The target was the UPF0102 protein KDB20_11150 from a Microthrixaceae bacterium.

Target sequence: MSTQRSTIGRDGETVAANWYLRAGYEIEARNWHCREGELDIVAHRIDERGVACVVVCEVKTRSSARFGSAAEAVTRSKQYKIRAATVRYLAQRDGGPCSIRFDVAVVDRSPHGYGVRVIEGAF

Starting nanobody, numbered sequentially along the chain: QVKLEESGGGLVQAGGSLRLSCAASERLSSSAAMAWFRQAPGAEREFVAVIRLSSGSTYYADSVKGRFTISRDNAKVTVYLQMNNLKREDTAVYFCAVRLVRFRSNHEGLFAYWGQGTQVTVSS

Folding the sequences together gives this model.
């Protein structure tokens, strides 16, 4: 049924989402899209002052080989699309003022499972 | 992590009725809503109905208004979809989903957790 590529992509996003859950975030959206672009994971956390931090996380899933920080970068074109989509997303969100942070989660798939590293504030 | 379990699907004749249930594995926040979506073979998943768990306010897709009713139990961990006057066009896999934050739309991406789905088949 579902292709192996589809399953691997979903598994990588789930690994990233679980990272946020363990870090004290709630996941509020996954794979949201609009005309301007797509958002892989949106999570939020309330800080110690009661202020919401909304995180938009782009997930990059790749083979088990890791090849330095350049392979982890999100292109300027993709950054623009993510920011534009985030504007549309926030327009419909009824959560009041919040801070926004853009992260990248690098997920490495190997025969032994998944590794994840989150680059907070990546762009 | 919220887990959702649907039940109540099956085969029914056109004009008949079915009631779907969806149980959440834990109590949800006051901001949460639970919804039903459906997907016919070869089609994109489409919104059916949503209920805000705290207030009980509901919203329906135009295609099901007046025939389907979404409701919740007193514990606010189970939602139901009563489907009356079923048509062949209602044949689909029905999915339960949870939205944790208030939004003005029902785009499927705003729902963070999903059940595995239950098949509803409406025969002639």
């Amino acid at each position: 049924m579902s292709t192996q590529r589809s399953t691997i992509g979903r598994d990588g996003e789930t690994v990233a989402a679980n990272w946020y859950l363990r870090a004290g975030y709630e996941i509020e959206a996954r794979n949201w899209h609009c005309r301007e672009g797509e958002l892989d994971i949106v999570a939020h956390r309330i800080d110690e002052r009661g202020v919401a931090c909304v995180v938009v996380c782009e997930v990059k899933t790749r083979s088990s080989a890791r090849f330095g920080s350049a392979a982890e970068a999100v292109t300027r074109s993709k950054q623009y699309k993510i920011r534009a989509a985030t504007v549309r997303y926030l327009a419909q969100r009824d959560g009041g003022p919040c801070s926004i942070r853009f992260d990248v989660a690098v997920v490495d798939r190997s025969p032994h499972g998944y590794g994840v590293r989150v680059i907070e504030g990546a762009f | 992590q919220v887990k959702l379990e649907e039940s109540g699907g099956g085969l029914v004749q056109a004009g008949g009725s079915l009631r779907l249930s969806c149980a959440a594995s834990e109590r949800l926040s006051s901001s949460a809503a639970m919804a039903w979506f459906r997907q016919a073979p070869g089609a994109e998943r489409e919104f059916v109905a949503v209920i805000r768990l705290s207030s009980g306010s509901t919203y329906y897709a135009d295609s099901v208004k007046g025939r389907f009713t979404i409701s919740r139990d007193n514990a606010k961990v189970t939602v139901y979809l009563q489907m009356n006057n079923l048509k062949r066009e209602d044949t689909a896999v029905y999915f339960c989903a949870v939205r944790l934050v208030r939004f003005r739309s029902n785009h499927e991406g705003l729902f963070a957790y999903w059940g595995q789905g239950t098949q509803v088949t409406v025969s002639s």

All structures and all shifts in binding described here came from computation, not from experiment.

## Trial 1: positions 103, 105 and 112

In the nanobody's CDR3 loop, Phe103 was changed to Leu, Ser105 to Thr and Ala112 to Pro. Predicted binding was much weaker than for the parent sequence, the best design so far. In the parent, Phe103 lay against the target's Tyr89, Gln92 and Arg93, where a helix ends. Ser105 formed a hydrogen bond with target Gln92, and Ala112 rested on Ile27 and Glu28 of a target strand. The variant could not be placed reliably on the target, so its contacts were unknown and no single change could be blamed. The parent was kept.

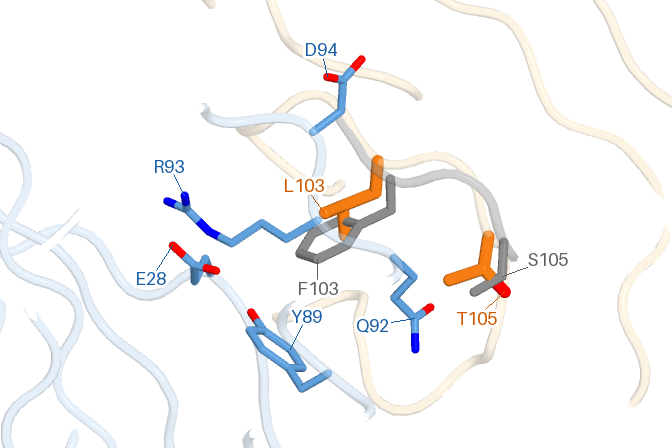
Phe103 to Leu and Ser105 to Thr are overlaid on the parent's pose near target Tyr89, Gln92 and Arg93, with old side chains in gray, new ones in orange and target residues in blue. Only one of the repeated predictions is pictured each time, with dashes for its possible hydrogen bonds; the text goes by what most predictions agree on, which may be fewer bonds.

## Trial 2: positions 102 and 103

Changing Arg102 to Ser and Phe103 to Leu sent computed binding sharply down, and neither change was kept. Arg102 had bonded through its backbone to the backbone of Asp94, in a target loop. Serine could in principle do the same, whereas leucine could not reproduce the broad, flat face of phenylalanine. Suspicion therefore leaned toward position 103, although the variant gave no dependable model in which to check this.

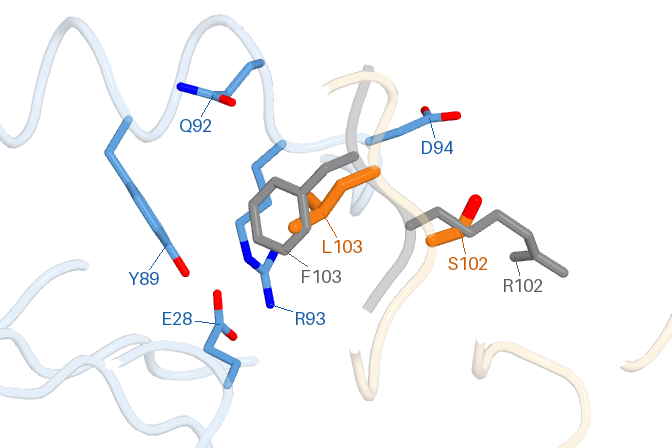
Arg102 to Ser and Phe103 to Leu are overlaid on the parent's pose beside target Tyr89, Gln92, Arg93 and Asp94.

## Trial 3: positions 102 and 103

Arg102 to Pro, again with Phe103 to Leu, was predicted to be strongly deleterious, and the parent stood. Proline has no backbone amide hydrogen and restricts the shape of the chain, so it may have disturbed the pairing with target Asp94. The binding mode was unresolved, however, and any cost of proline could not be separated from that of leucine.

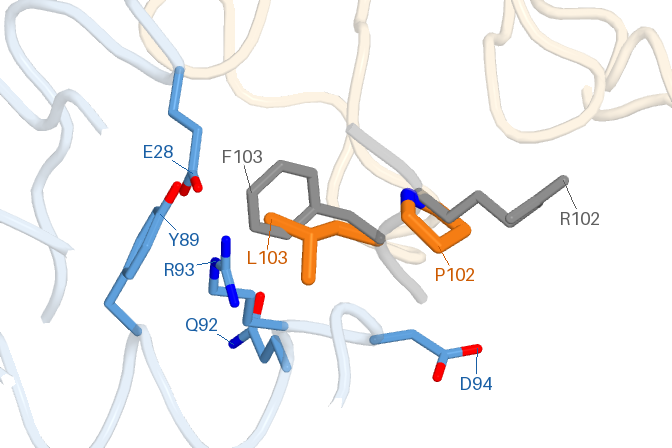
Arg102 to Pro and Phe103 to Leu are shown with target Tyr89, Gln92, Arg93 and Asp94.

## Trial 4: position 102

Arg102 to Tyr, made alone, ranked lower than the parent and was dropped. The backbone bond to target Asp94 required no particular side chain, so the old contact did not explain the loss, and no convincing new arrangement emerged. A bulky, rigid ring may have been harder to accommodate beside the target loop than a flexible arginine.

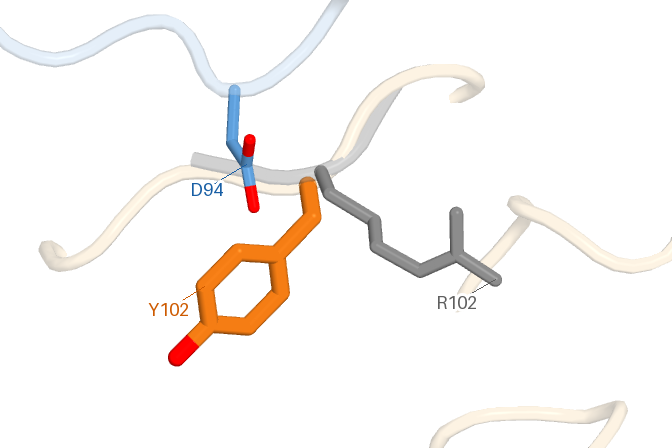
Arg102 to Tyr is shown beside target Asp94.

## Trial 5: positions 103 and 104

With Phe103 changed to Val and Arg104 to Lys, predicted binding was far weaker, and the pair was discarded. Arg104 had made hydrogen bonds to the backbone of target Ala91 and, through its own backbone, to that of Gln92. Lysine retains the positive charge but lacks the guanidinium group, which can donate hydrogen bonds in several directions. Valine also offered less surface than phenylalanine. With the variant's position uncertain, either change could have been responsible.

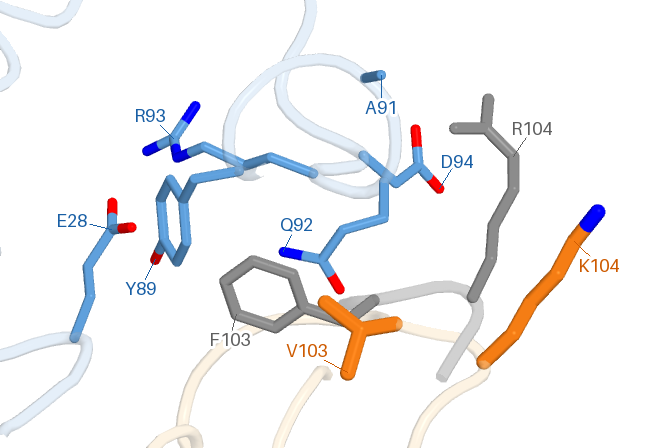
Phe103 to Val and Arg104 to Lys are shown with target Tyr89, Ala91, Gln92, Arg93 and Asp94.

## Trial 6: positions 52 and 102

Arg52 to Ser, in CDR2, together with Arg102 to Ser was predicted to be beneficial, and this variant became the parent sequence. Position 52 had no persistent contact with the target before or after, and Ser102 kept the backbone bond to target Asp94. The contacts thus did not account for the gain, and neither change could be credited alone. Serine was evidently acceptable at 102 here, which added to the suspicion that Leu103 had been the difficulty in trial 2.

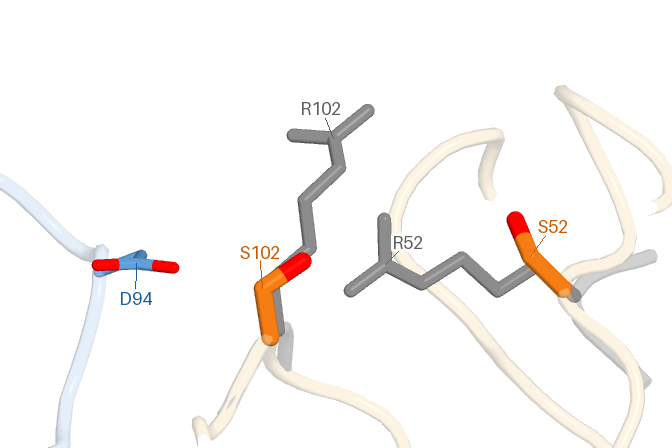
Arg52 to Ser and Arg102 to Ser are shown with target Asp94.

## Trial 7: position 110

Computed binding fell steeply when Leu110 was changed to Asn, so leucine stayed. It had nestled against the aromatic side chains of target Trp32 and Tyr89. Asparagine is similar in size but polar, and burying its amide is costly unless hydrogen-bond partners are well positioned. It may have found none in this parent, though the modelled complex was too uncertain to tell.

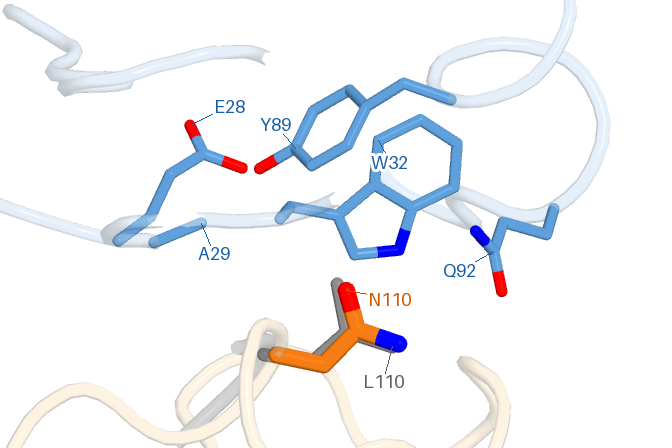
Leu110 to Asn is overlaid on the parent's pose near target Trp32, Tyr89 and Gln92.

## Trial 8: position 103

Phe103 to Ala weakened predicted binding and was not carried forward. Where the ring had covered target Tyr89, Gln92 and Arg93, alanine only grazed Gln92 and Asp94. A methyl group probably provided too little nonpolar surface to fill this site at the end of the helix.

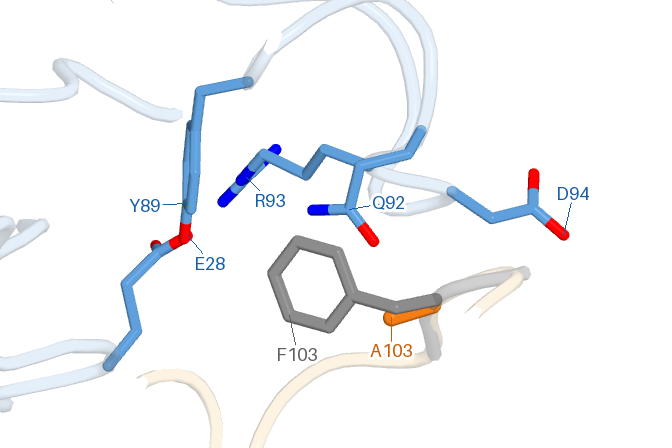
Phe103 to Ala is shown with target Tyr89, Gln92, Arg93 and Asp94.

## Trial 9: position 112

Ala112 to Pro ranked much higher and was adopted into the parent sequence. In the preceding parent, alanine had leaned only on target Glu28, whereas proline reached both Ile27 and Glu28. Its ring added nonpolar surface against the strand and may also have stiffened this end of CDR3 in a shape suited to binding. The result suggested that proline had not caused the loss in trial 1, although the parent had differed.

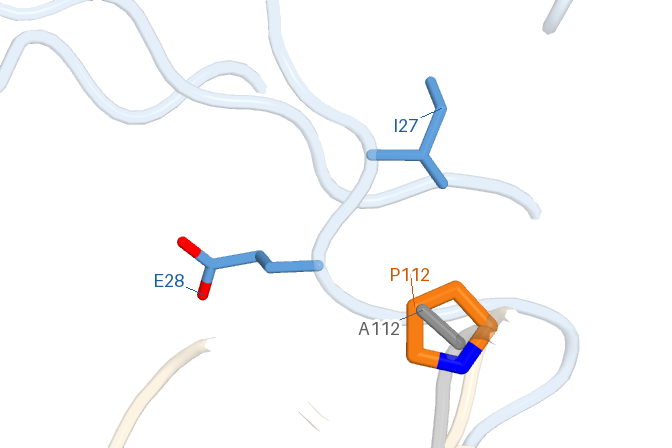
Ala112 to Pro is shown next to target Ile27 and Glu28.

## Trial 10: positions 102, 105 and 110

Ser102 was returned to Arg, Ser105 was changed to Thr and Leu110 to Asn. Predicted binding was stronger, and all three changes entered the parent sequence. Arg102 lay against target Asp94 and bonded to its backbone just as serine had, while Thr105 preserved the hydrogen bond to target Gln92. Asn110 exchanged leucine's packing on target Trp32 and Tyr89 for hydrogen bonds to Trp32 and Gln92. Nearby, the nanobody's His107 shifted its hydrogen bond from the side chain of target His33 to that residue's backbone.

The same asparagine had been strongly deleterious in the prediction for trial 7. Pro112, Thr105 or Arg102 may now have shaped the loop so that the amide could meet its partners. The gain could be assigned only to the combination.

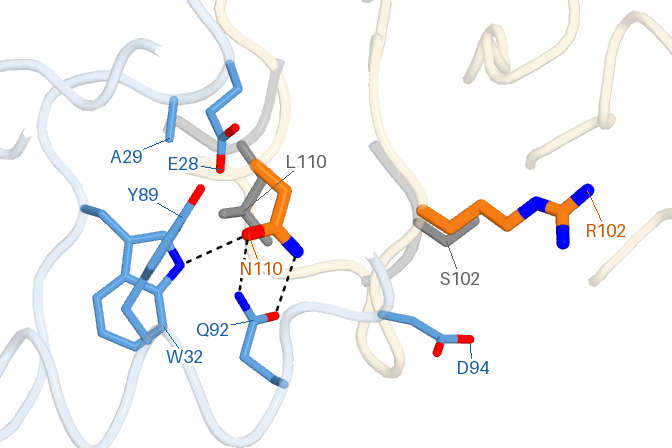
Leu110 to Asn and Ser102 to Arg are shown with target Trp32, Tyr89, Gln92 and Asp94.

## Trial 11: positions 103, 108 and 109

Phe103 to Leu, Glu108 to Met and Gly109 to Glu together ranked far lower and were set aside. Glu108 had only brushed target His33, but Gly109 had paired its backbone with that of Arg30 in the target strand. Glycine allows close approach and unusual backbone angles, both of which glutamate might have prevented. No trustworthy complex was obtained, and the presence of Leu103 further clouded the cause.

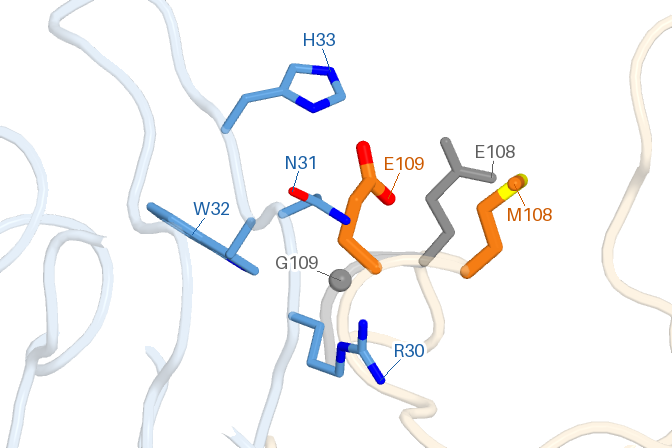
Gly109 to Glu and Glu108 to Met are shown with target Arg30, Asn31, Trp32 and His33.

## Trial 12: positions 104 and 112

The changes Arg104 to Gln and Pro112 to Arg drove computed binding far down, leaving the parent in place. By this stage Arg104 lay against target Gln92 and Asp94, bonded to the backbone of the former and formed a salt bridge with the latter. Neutral glutamine could not supply that charge pairing, and arginine at 112 gave up the compact ring that had fitted target Ile27 and Glu28. Both were plausible costs, but the variant's own contacts could not be established.

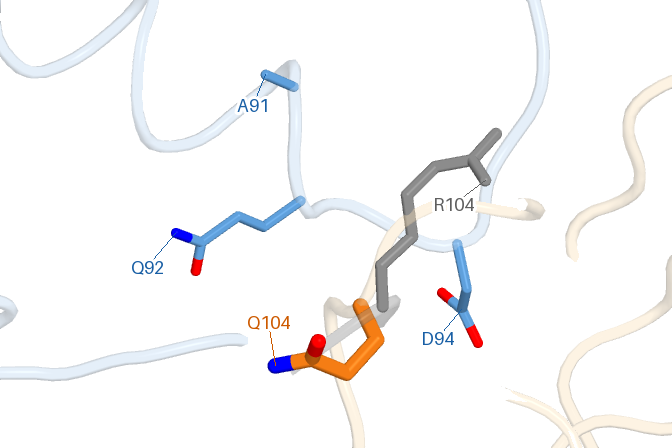
Arg104 to Gln is shown near target Ala91, Gln92 and Asp94.

## Trial 13: positions 100, 107 and 110

Leu100 to Glu, His107 to Pro and Asn110 to Arg were jointly predicted to be very deleterious, and none was retained. Leu100 had rested on target Glu26, so glutamate risked bringing like charges together. His107 had packed and hydrogen-bonded with target Trp32 and His33, using polar ring atoms that proline lacks. Arginine was much longer than the asparagine that had linked target Trp32 and Gln92. The model was too ambiguous to distinguish among these explanations.

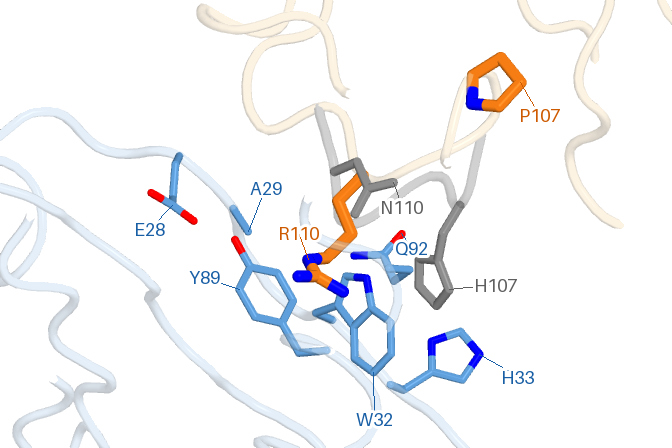
Asn110 to Arg and His107 to Pro are overlaid on the parent's pose near target Trp32, His33, Tyr89 and Gln92.

## Trial 14: positions 110 and 113

Predicted binding became much weaker with Asn110 changed to Tyr and Tyr113 to Phe, and the parent was again kept. Tyr113 had made only glancing contact with target Leu21 and Ile27, and lost just a hydroxyl group. The likelier cause was a large ring at 110 crowding the space between target Trp32 and Gln92, although there was no well-defined complex to confirm it.

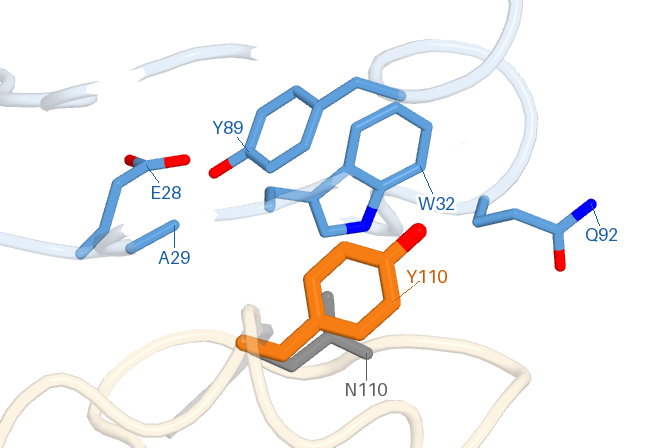
Asn110 to Tyr is shown with target Trp32, Tyr89 and Gln92.

## Trial 15: position 103

Phe103 to Val was predicted to be roughly neutral, and phenylalanine was retained. Valine still packed against target Gln92 but no longer reached Tyr89 or Arg93. An aromatic ring was therefore not essential in this parent. Valine's branched side chain may have supplied enough packing where alanine had not, or the changes adopted since trial 8 may have made the loop less reliant on this position.

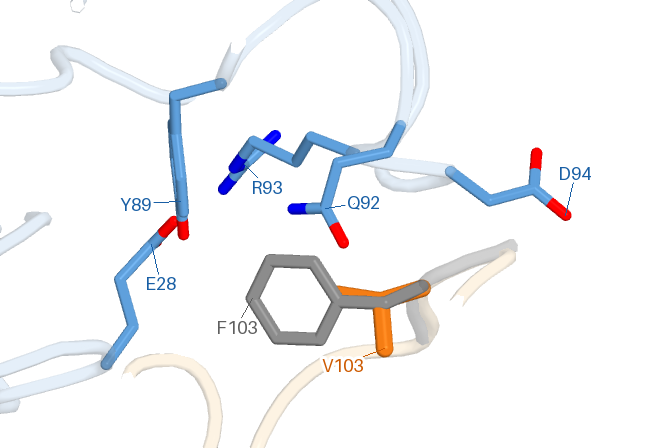
Phe103 to Val is shown with target Tyr89, Gln92 and Arg93.

## Trial 16: positions 104 and 109

Arg104 to Phe combined with Gly109 to Lys ranked far below the parent and was rejected. Phenylalanine could not form the salt bridge to target Asp94. Lysine introduced a long, positive side chain where the nanobody's backbone had met that of target Arg30, itself positively charged. The variant found no credible placement, and the two effects remained entangled.

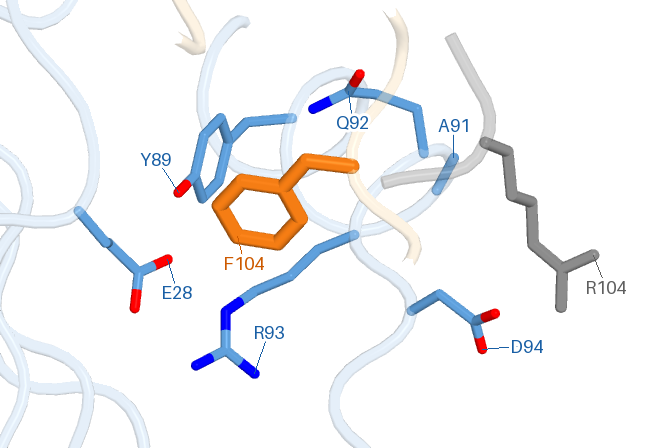
Arg104 to Phe is overlaid on the parent's pose near target Ala91, Gln92 and Asp94.

## The final design

The best design overall came from trial 10. It differed from the start by Arg52 to Ser, Ser105 to Thr, Leu110 to Asn and Ala112 to Pro. Its predicted binding was much stronger than that of the starting nanobody, and its interface was modelled with confidence.

Final sequence: QVKLEESGGGLVQAGGSLRLSCAASERLSSSAAMAWFRQAPGAEREFVAVISLSSGSTYYADSVKGRFTISRDNAKVTVYLQMNNLKREDTAVYFCAVRLVRFRTNHEGNFPYWGQGTQVTVSS

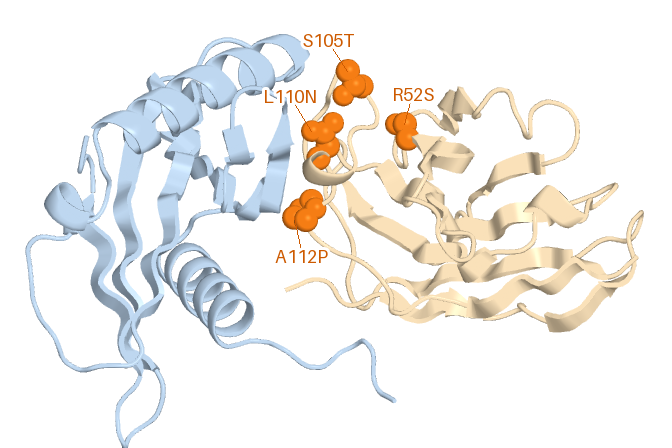
The whole final complex is shown with the target in pale blue, the nanobody in pale orange and the side chains that differ from the start as orange spheres.

## What the predictions favored

The modelled interface was carried by CDR3, which spanned the target's strand residues from Glu26 to His33 and the helix end and loop from Tyr89 to Asp94. On the strand side, the predictions favored proline at nanobody position 112, against target Ile27 and Glu28, the clearest gain from a single change. The best design also kept Leu100 and Val101 on target Glu26 and Glu28, His107 on Trp32 and His33, and Gly109 at the backbone of Arg30. Replacements at 100, 107 and 109 fared badly, but only ever in combinations, and Val101 was untested.

On the helix side, the predictions favored a nonpolar residue larger than alanine at 103, either phenylalanine or, in the final setting, valine. They also favored arginine at 104 to pair with target Asp94, and a small hydroxyl side chain at 105 for target Gln92. Position 102 bonded through its backbone and accepted arginine or serine. Between the two sides, position 110 suited a medium-sized residue: leucine for packing, or asparagine for hydrogen bonds to target Trp32 and Gln92, the latter only alongside Arg102, Thr105 and Pro112.

The predictions argued against tyrosine at 102 and alanine at 103. With less certainty, because other changes accompanied them, they also disfavored leucine at 103, any replacement of Arg104, charged side chains at 109, and long or bulky ones at 110.